# Designing a minibinder against a Paracoccus DUF1311 protein

The target was a DUF1311 domain-containing protein from Paracoccus.

Target sequence: MRVHFALVLALLPVSAWAQDAQVDKSVIAACFDKAPPGAVDPDCIGMAAGICEAKVGSTTVGISSCAMAEAAEWDTILNREYKATRDQFAKIPGIGDQLQAAQRGWIALRDADCQIAYDRFEGGSMRSIASANCRMQHTAHRALELRNMREP

Starting minibinder: SGDDENNRAIDRVLMAQIRDVLRRLRRTLREAREMGDEDLVEKAEYLIAMLEEMLAKLEQGDRSIPHEKISLYIKIGEALVNDHIAANA

A model of the two together, with the target as the first chain:
């Protein structure tokens, strides 16, 4: 009769100890809404991340996590704006395909640009912050570009 | 014009932030040299040089460096300082 003793590892809930950086989505919404027609790079991009850093600390982890949290909210806005722009031009043959091709091209450009931003630094801390900032900036700019396509 | 006044206001904020992070980086550099931490010395020297150039350009009214890039280097400098403080607390 073989007796197997099982090692019970007490697993703590990841959500209880892993604290994701939280951004104030209303700050980002206000930044998007107040950007004048045609604007792509309003000064308020990064403001929610800055407020987040004041809460979690301006370390490498704090800064990069806050930038990624703002990028995630800009991604939410981008997807809404992509749908709105697609819907506005739904009656014009070919624009739906052109928008899809443009979005695929933008994803490829974003990923390549942010890989360059990461690789150009020797240190891991500089790389993480530069890459996260690149992703936040690209995503915010694209959300505004998609809205600007609907402007006269 | 209103855009020029807004840009000058942003310039003043960035200059103040650069001066603060430079003061803190110079302290970090001194501590890194005393510890013999050559990796930290190299990183602090690099960031000090970059931020000093950005400050000089802002003081001259030269806007050839985008404000977003200046803000990025300020944040990288802050991270280097604060990671060092945390590691030696």
């Amino acid at each position: 009769m073989r007796v197997h003793f099982a090692l019970v590892l007490a697993l703590l809930p990841v959500s209880a100890w892993a604290q994701d950086a939280q951004v104030d989505k209303s700050v980002i919404a206000a930044c998007f809404d107040k950007a004048p027609p045609g604007a792509v790079d309003p000064d308020c991009i990064g403001m929610a991340a800055g407020i987040c850093e004041a809460k979690v600390g301006s370390t490498t982890v704090g800064i990069s996590s806050c930038a990624m949290a703002e990028a995630a909210e800009w991604d939410t806005i981008l997807n809404r704006e992509y749908k709105a722009t697609r819907d506005q031009f739904a009656k014009i043959p070919g624009i739906g395909d052109q928008l899809q091709a443009a979005q695929r091209g933008w994803i490829a450009l974003r990923d390549a640009d942010c890989q360059i931003a990461y690789d150009r630094f020797e240190g891991g801390s500089m790389r993480s912050i530069a890459s996260a900032n690149c992703r936040m900036q690209h995503t915010a700019h694209r959300a505004l570009e998609l809205r600007n396509m609907r402007e006269p | 014009s209103g855009d020029d006044e807004n840009n000058r206001a942003i310039d003043r904020v960035l200059m103040a932030q650069i001066r603060d992070v430079l003061r803190r980086l110079r302290r970090t550099l001194r501590e890194a040299r005393e510890m013999g931490d050559e990796d930290l010395v190299e990183k602090a020297e690099y960031l000090i040089a970059m931020l000093e150039e950005m400050l000089a350009k802002l003081e001259q009214g030269d806007r050839s460096i985008p404000h977003e890039k200046i803000s990025l280097y300020i944040k990288i400098g802050e991270a280097l300082v604060n990671d060092h403080i945390a590691a030696n607390a």

All structures and binding effects described here were predicted by computation, and none was measured in an experiment.

## 1. Ile10Leu and Tyr73Trp

The first design combined Ile10Leu in the binder's first helix with Tyr73Trp in its third, and it scored far below the starting design. Neither residue at position 10 kept a stable contact with the target, while Trp73 lay against target Phe121 as the tyrosine had. Binder Glu68, however, now sat near the like charge of target Asp41. That repulsion or the bulkier ring may have contributed, but the effects of the two swaps could not be separated. Both were dropped.

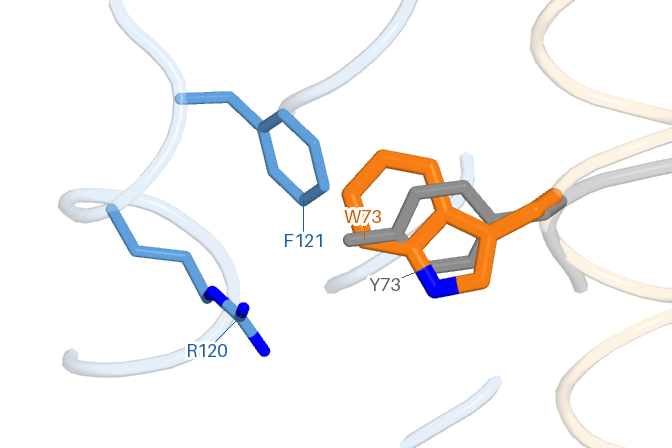
Tyr73Trp beside target Arg120 and Phe121, with the old side chain in gray, the new one in orange and target residues in blue. The close-ups each come from a single predicted structure, whose polar contacts are dashed; the description keeps to bonds found in a majority of the models.

## 2. Asn6Ser

Asn6Ser, in the binder's first helix, was predicted to be severely damaging. Asn6 had made no lasting contact with the target, yet the serine design could not be placed on it reliably. The contacts did not explain this result, and the starting design stood.

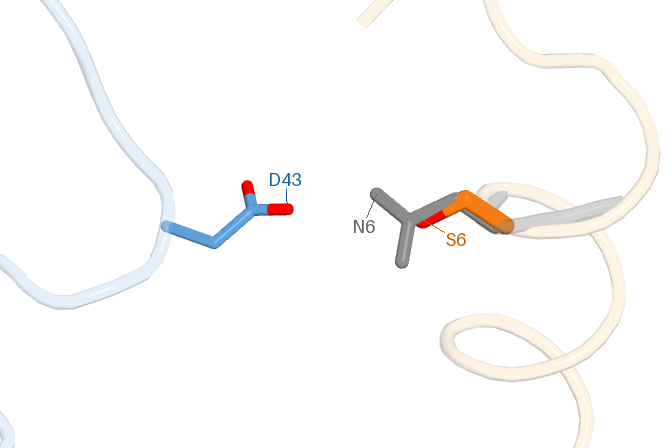
Asn6Ser overlaid on the earlier pose, with target Asp43.

## 3. Asp83Ile

With Asp83Ile near the end of the third helix, the binder ranked far worse than the starting design. Asp83 had formed hydrogen bonds to both the backbone and the side chain of target Thr60. The hydrocarbon side chain of isoleucine can form neither, which may be why no convincing binding arrangement emerged. Asp83 was kept.

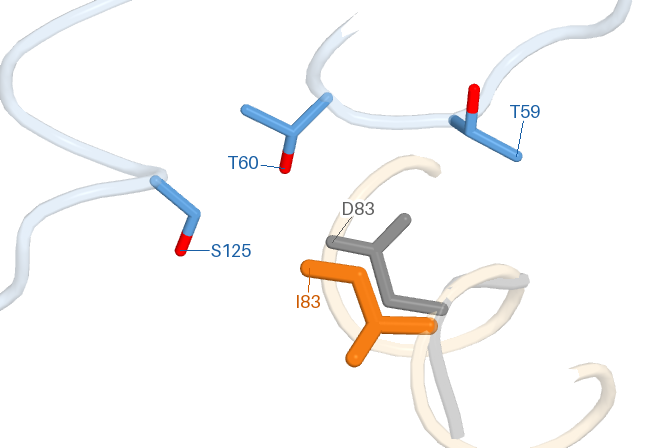
Asp83Ile superimposed on the earlier pose, near target Thr59, Thr60 and Ser125.

## 4. Asp83Asn

Asp83Asn, at the same binder position, also scored far below the starting design and was discarded. Asparagine is close to aspartate in size and can still form hydrogen bonds, but the binder's placement became uncertain. This suggested that the bonds to target Thr60 depended on the charged carboxylate, a stronger acceptor than a neutral amide.

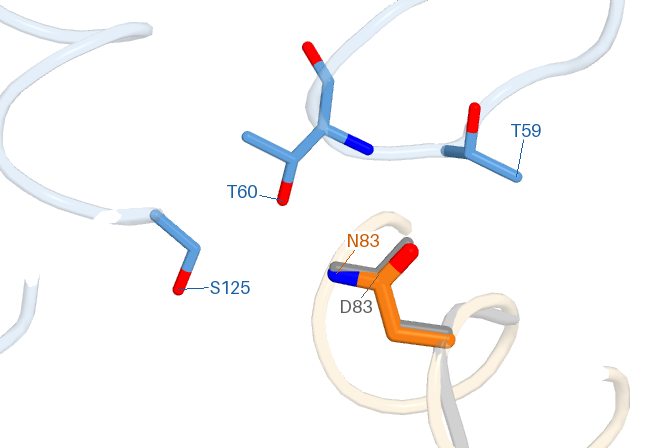
Asp83Asn overlaid on the earlier pose, with target Thr59, Thr60 and Ser125.

## 5. Leu72Arg and Asp83Ser

Two swaps in the binder's third helix, Leu72Arg and Asp83Ser, were together predicted to be highly damaging. Leu72 had rested against target Ile129 and Asn133, so arginine brought a charge to a partly nonpolar patch, while serine removed the carboxylate that had bonded to target Thr60. Either change could have accounted for the lack of a dependable model of the complex. Neither was carried forward.

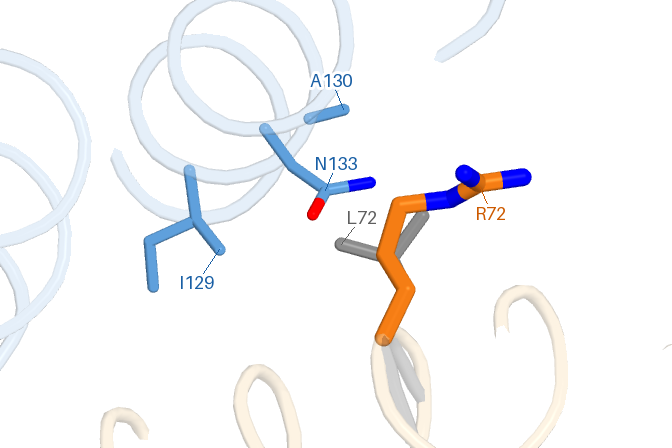
Leu72Arg placed on the earlier pose, beside target Ile129, Ala130 and Asn133.

## 6. Glu68Phe

Glu68Phe, in the binder's third helix, was predicted to be tolerated, ranking about level with the starting design. Glu68 had hydrogen-bonded to target Asn133 and touched target Gln137, whereas phenylalanine found no regular partner. Elsewhere, binder Asp83 gained a contact with target Thr59. The glutamate's interactions therefore appeared dispensable, but the swap offered no gain and was not adopted.

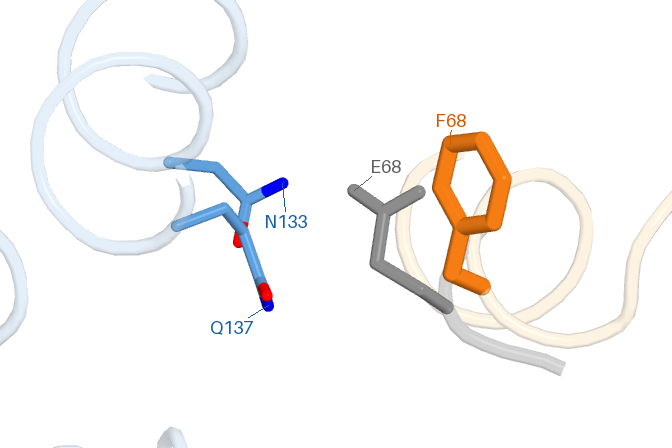
Glu68Phe with target Asn133 and Gln137.

## 7. Glu78Arg

The design carrying Glu78Arg in the third helix scored above the starting design. Glu78 had only grazed target Ser58, but arginine settled against that loop residue. Binder Lys75 also came to lie against target Glu53, its salt-bridge partner. The longer side chain probably reached the loop more easily, and a positive charge may have suited the neighborhood of Glu53. This became the best design so far, and Arg78 was carried forward.

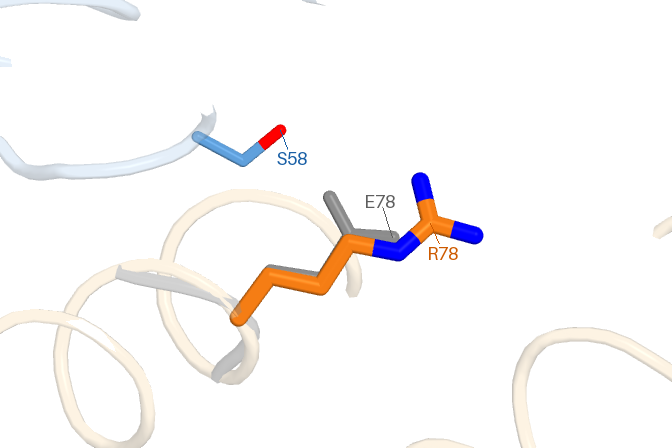
Glu78Arg beside target Ser58.

## 8. Tyr73Gln

Tyr73Gln, in the binder's third helix, ranked worse than the best design so far. Glutamine did not maintain the tyrosine's contact with target Phe121, and binder Ile10 lost a contact with target Asp43. A flexible polar side chain was plausibly a poorer partner for the phenyl ring than tyrosine had been. Tyr73 stayed.

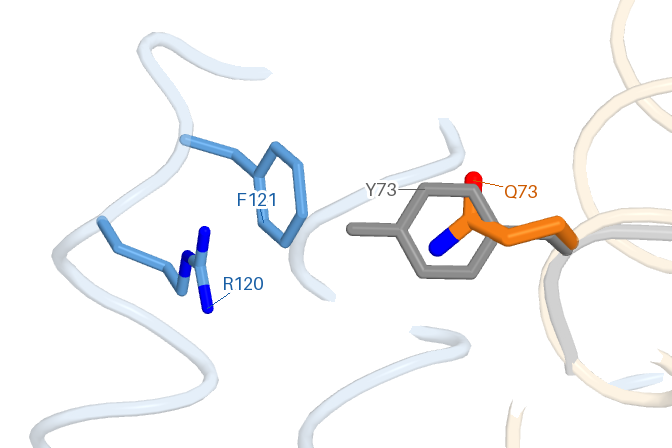
Tyr73Gln with target Arg120 and Phe121.

## 9. Ala79Leu

The third-helix swap Ala79Leu was predicted to be severely damaging relative to the best design so far. Binder Ala79 had lightly brushed target Ser58, Thr59, Thr60, Ile63 and Ile129, and with leucine the complex could not be modelled with confidence. Such faint contacts can look like a cavity waiting to be filled, but here they more likely marked a close approach with little spare room. Alanine was retained.

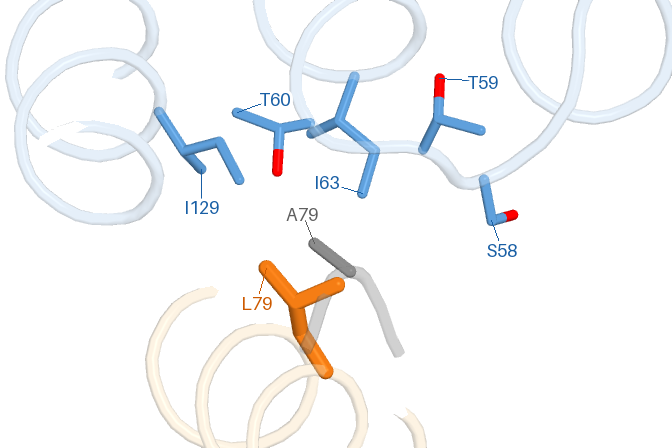
Ala79Leu among target Ser58, Thr59, Thr60, Ile63 and Ile129.

## 10. Asp83Gln

A binder with Asp83Gln scored far below the best design so far and was set aside. No trustworthy placement on the target was found. Glutamine is both neutral and longer than aspartate, so it probably matched neither the charge nor the reach that had suited target Thr60.

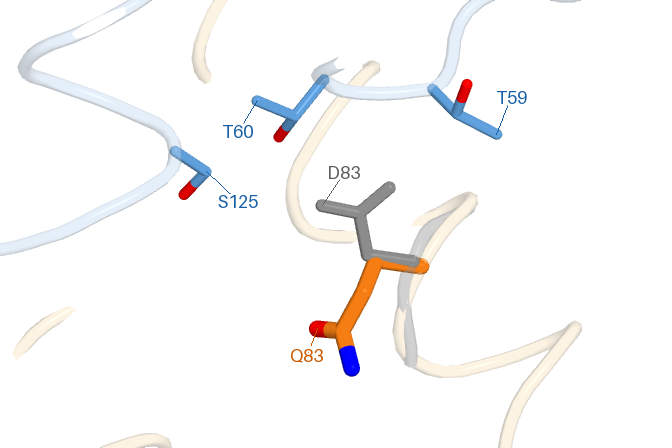
Asp83Gln superimposed on the earlier pose, with target Thr59, Thr60 and Ser125.

## 11. Ala79Thr

Ala79Thr left the binder ranking far worse than the best design so far. The light contacts of alanine around target Ser58 to Thr60 gave way to an uncertain binding arrangement. Threonine branches close to the backbone and favors helices less than alanine does, so crowding, perhaps with a less stable helix, was a reasonable explanation. The swap was dropped.

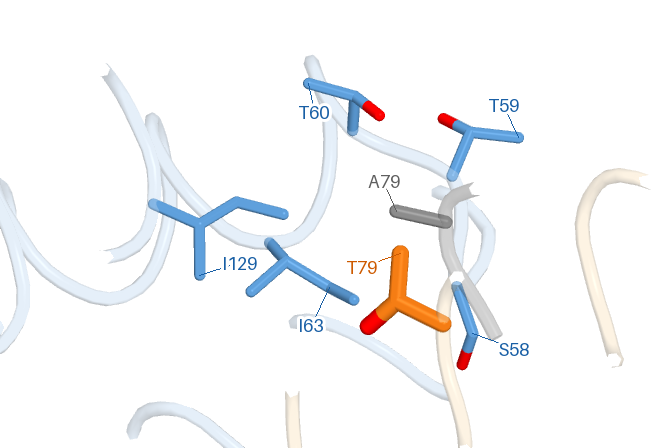
Ala79Thr with target Ser58, Thr59, Thr60, Ile63 and Ile129.

## 12. Leu72Phe

Leu72Phe, in the binder's third helix, scored below the best design so far. Leucine had touched target Ile129 and Asn133. The ring kept Ile129, left Asn133 and reached target Phe121 and Ala130, while binder Tyr46 gained target Met126. However, binder Ile10 no longer lay against target Asp43, nor binder Lys75 against target Glu53. The larger residue may have shifted the binder, gaining local contacts at the expense of more distant ones. Leu72 was kept.

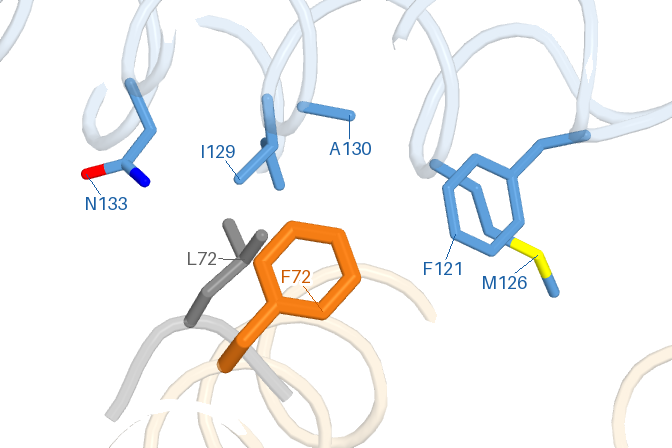
Leu72Phe among target Phe121, Met126, Ile129, Ala130 and Asn133.

## 13. Ala79His

With Ala79His, the binder ranked far worse than the best design so far, and alanine remained. The design had no well-defined position on the target. As with leucine and threonine, size was the likely cause, since an imidazole ring needs much more room than the methyl group that had sat beside target Thr60 and Ile63.

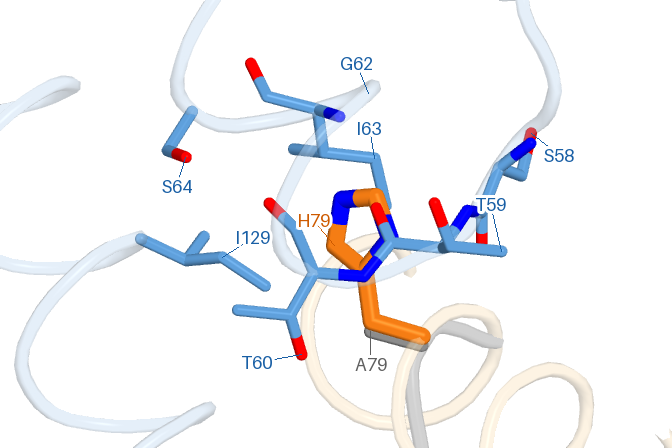
Ala79His overlaid on the earlier pose, among target residues including Ser58, Thr59, Thr60, Ile63 and Ile129.

## 14. Asp83Tyr

The binder swap Asp83Tyr was predicted to be highly damaging and was not kept. A bulky neutral ring replaced the compact carboxylate at target Thr60, and no reliable complex resulted. The tyrosine hydroxyl presumably lay too far from the binder's backbone to reproduce the original hydrogen bonds.

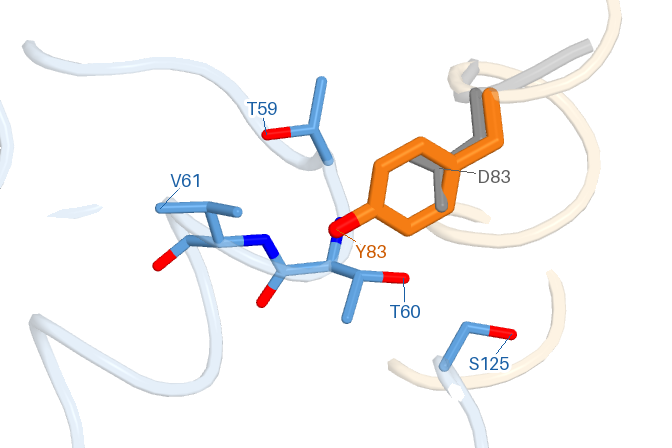
Asp83Tyr placed on the earlier pose, with target Thr59, Thr60, Val61 and Ser125.

## 15. Asn6Glu and Ala79Ser

Pairing Asn6Glu in the binder's first helix with Ala79Ser in its third gave a design that scored far below the best design so far. Asn6 had skimmed target Asp43, and glutamate put a like charge beside it. Ser79 pressed against target Thr59 in place of alanine's scattered light contacts, and binder Lys69 came near the like charge of target Arg120. Repulsion, a hydroxyl in a tight space, or both could have been responsible. Both swaps were discarded.

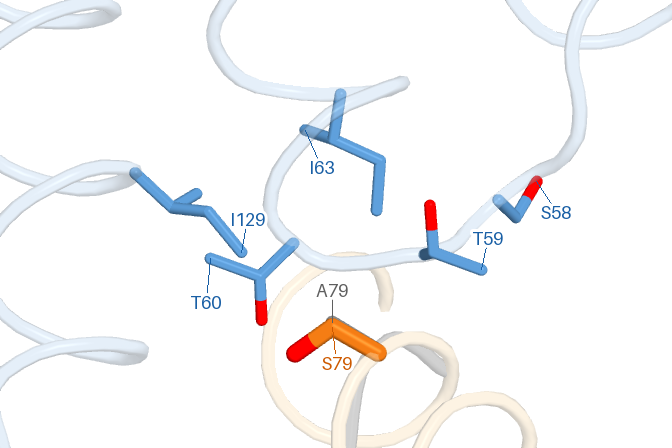
Ala79Ser with target Ser58, Thr59, Thr60, Ile63 and Ile129.

## 16. Ile76Phe and Ala86Glu

Ile76Phe and Ala86Glu, both in the binder's third helix, were together predicted to be advantageous over the best design so far. Ile76 had contacted target Met126 and Ile129, and phenylalanine kept both while extending to target Phe121 and Ala130. Glu86 lay against target Thr59, whereas alanine had lacked a stable partner.

The surrounding contacts also changed. Binder Tyr46 took over from Lys43 and Leu47 against target Met126, and binder Leu72 lost target Ile129. The aromatic ring plausibly covered the hydrophobic patch more fully while glutamate lengthened the interface, but neither swap was tested alone. Both joined Arg78 in the new best design so far.

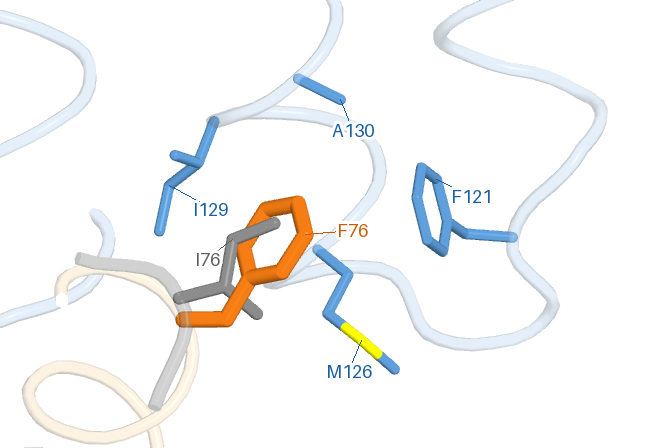
Ile76Phe among target Phe121, Met126, Ile129 and Ala130.

## 17. Arg27Glu and Ala49Glu

Arg27Glu in the binder's first helix and Ala49Glu in its second left the ranking essentially unchanged from the best design so far. Neither position engaged the target consistently before or after, which probably explained why the added negative charge was tolerated. Binder Leu72 regained its contact with target Ile129, but the pair was not adopted.

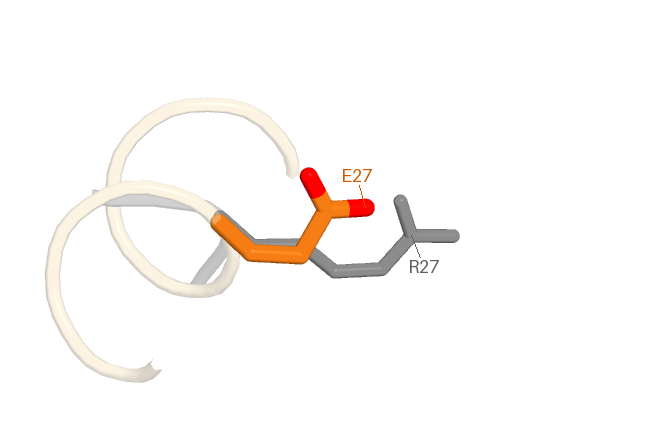
Arg27Glu, with no target residue near enough to be drawn.

## 18. Asp83Glu

With Asp83Glu, the binder ranked worse than the best design so far. Glutamate still hydrogen-bonded to target Thr60 but lost the bond to its backbone. Binder Glu86 also parted from target Thr59, although binder Leu72 regained target Ile129. Unlike the neutral replacements, glutamate preserved a defined complex, though in a binder that by then carried further swaps. The pattern suggested that both charge and length mattered, and Asp83 stayed.

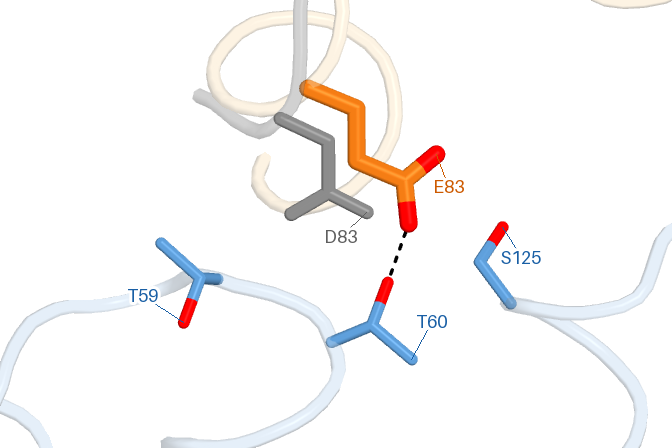
Asp83Glu with target Thr59, Thr60 and Ser125.

## The resulting binder

Design 16 was the best overall. It carried Ile76Phe, Glu78Arg and Ala86Glu, ranked far better than the starting design and had a confidently predicted interface.

Final sequence: SGDDENNRAIDRVLMAQIRDVLRRLRRTLREAREMGDEDLVEKAEYLIAMLEEMLAKLEQGDRSIPHEKISLYIKFGRALVNDHIEANA

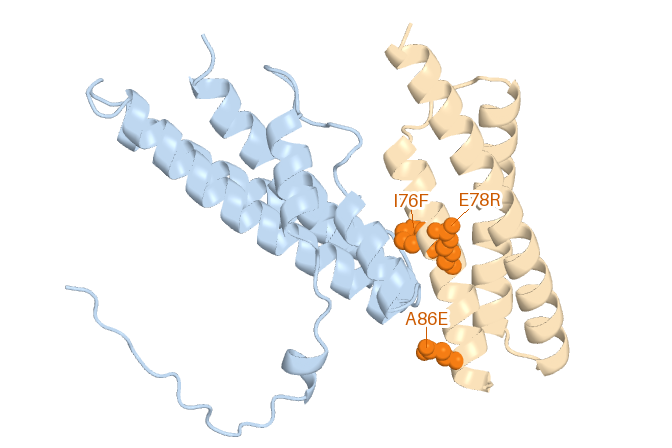
The whole final complex, with the target in pale blue, the binder in pale orange and the side chains that differ from the start as orange spheres.

## What this target wants from a binder

The predictions favored an interface carried by the binder's third helix, with a closely fitted polar region around target Ser58, Thr59 and Thr60. There, binder position 83 called for the short carboxylate of aspartate, and position 79 for a side chain as small as alanine's. In the final model, the backbone of Ala79 hydrogen-bonded to that of target Ser58. Binder Asn82, which was never varied, also bonded to the Ser58 backbone, and arginine was preferred to glutamate at binder position 78.

On the hydrophobic patch of target Phe121, Met126, Ile129 and Ala130, the predictions favored binder Phe76, at least in combination with Glu86 against target Thr59. They also preferred leucine to phenylalanine at binder position 72, and tyrosine to glutamine at 73. Binder Lys75 kept its salt bridge with target Glu53 but was not tested, while binder positions 27, 49 and 68 accepted the swaps tried.

The predictions argued against replacing binder Asp83, enlarging Ala79 or assuming that a residue with little contact, such as Asn6, was free to change. More tentatively, they disfavored bringing acidic binder side chains close to target Asp41 and Asp43.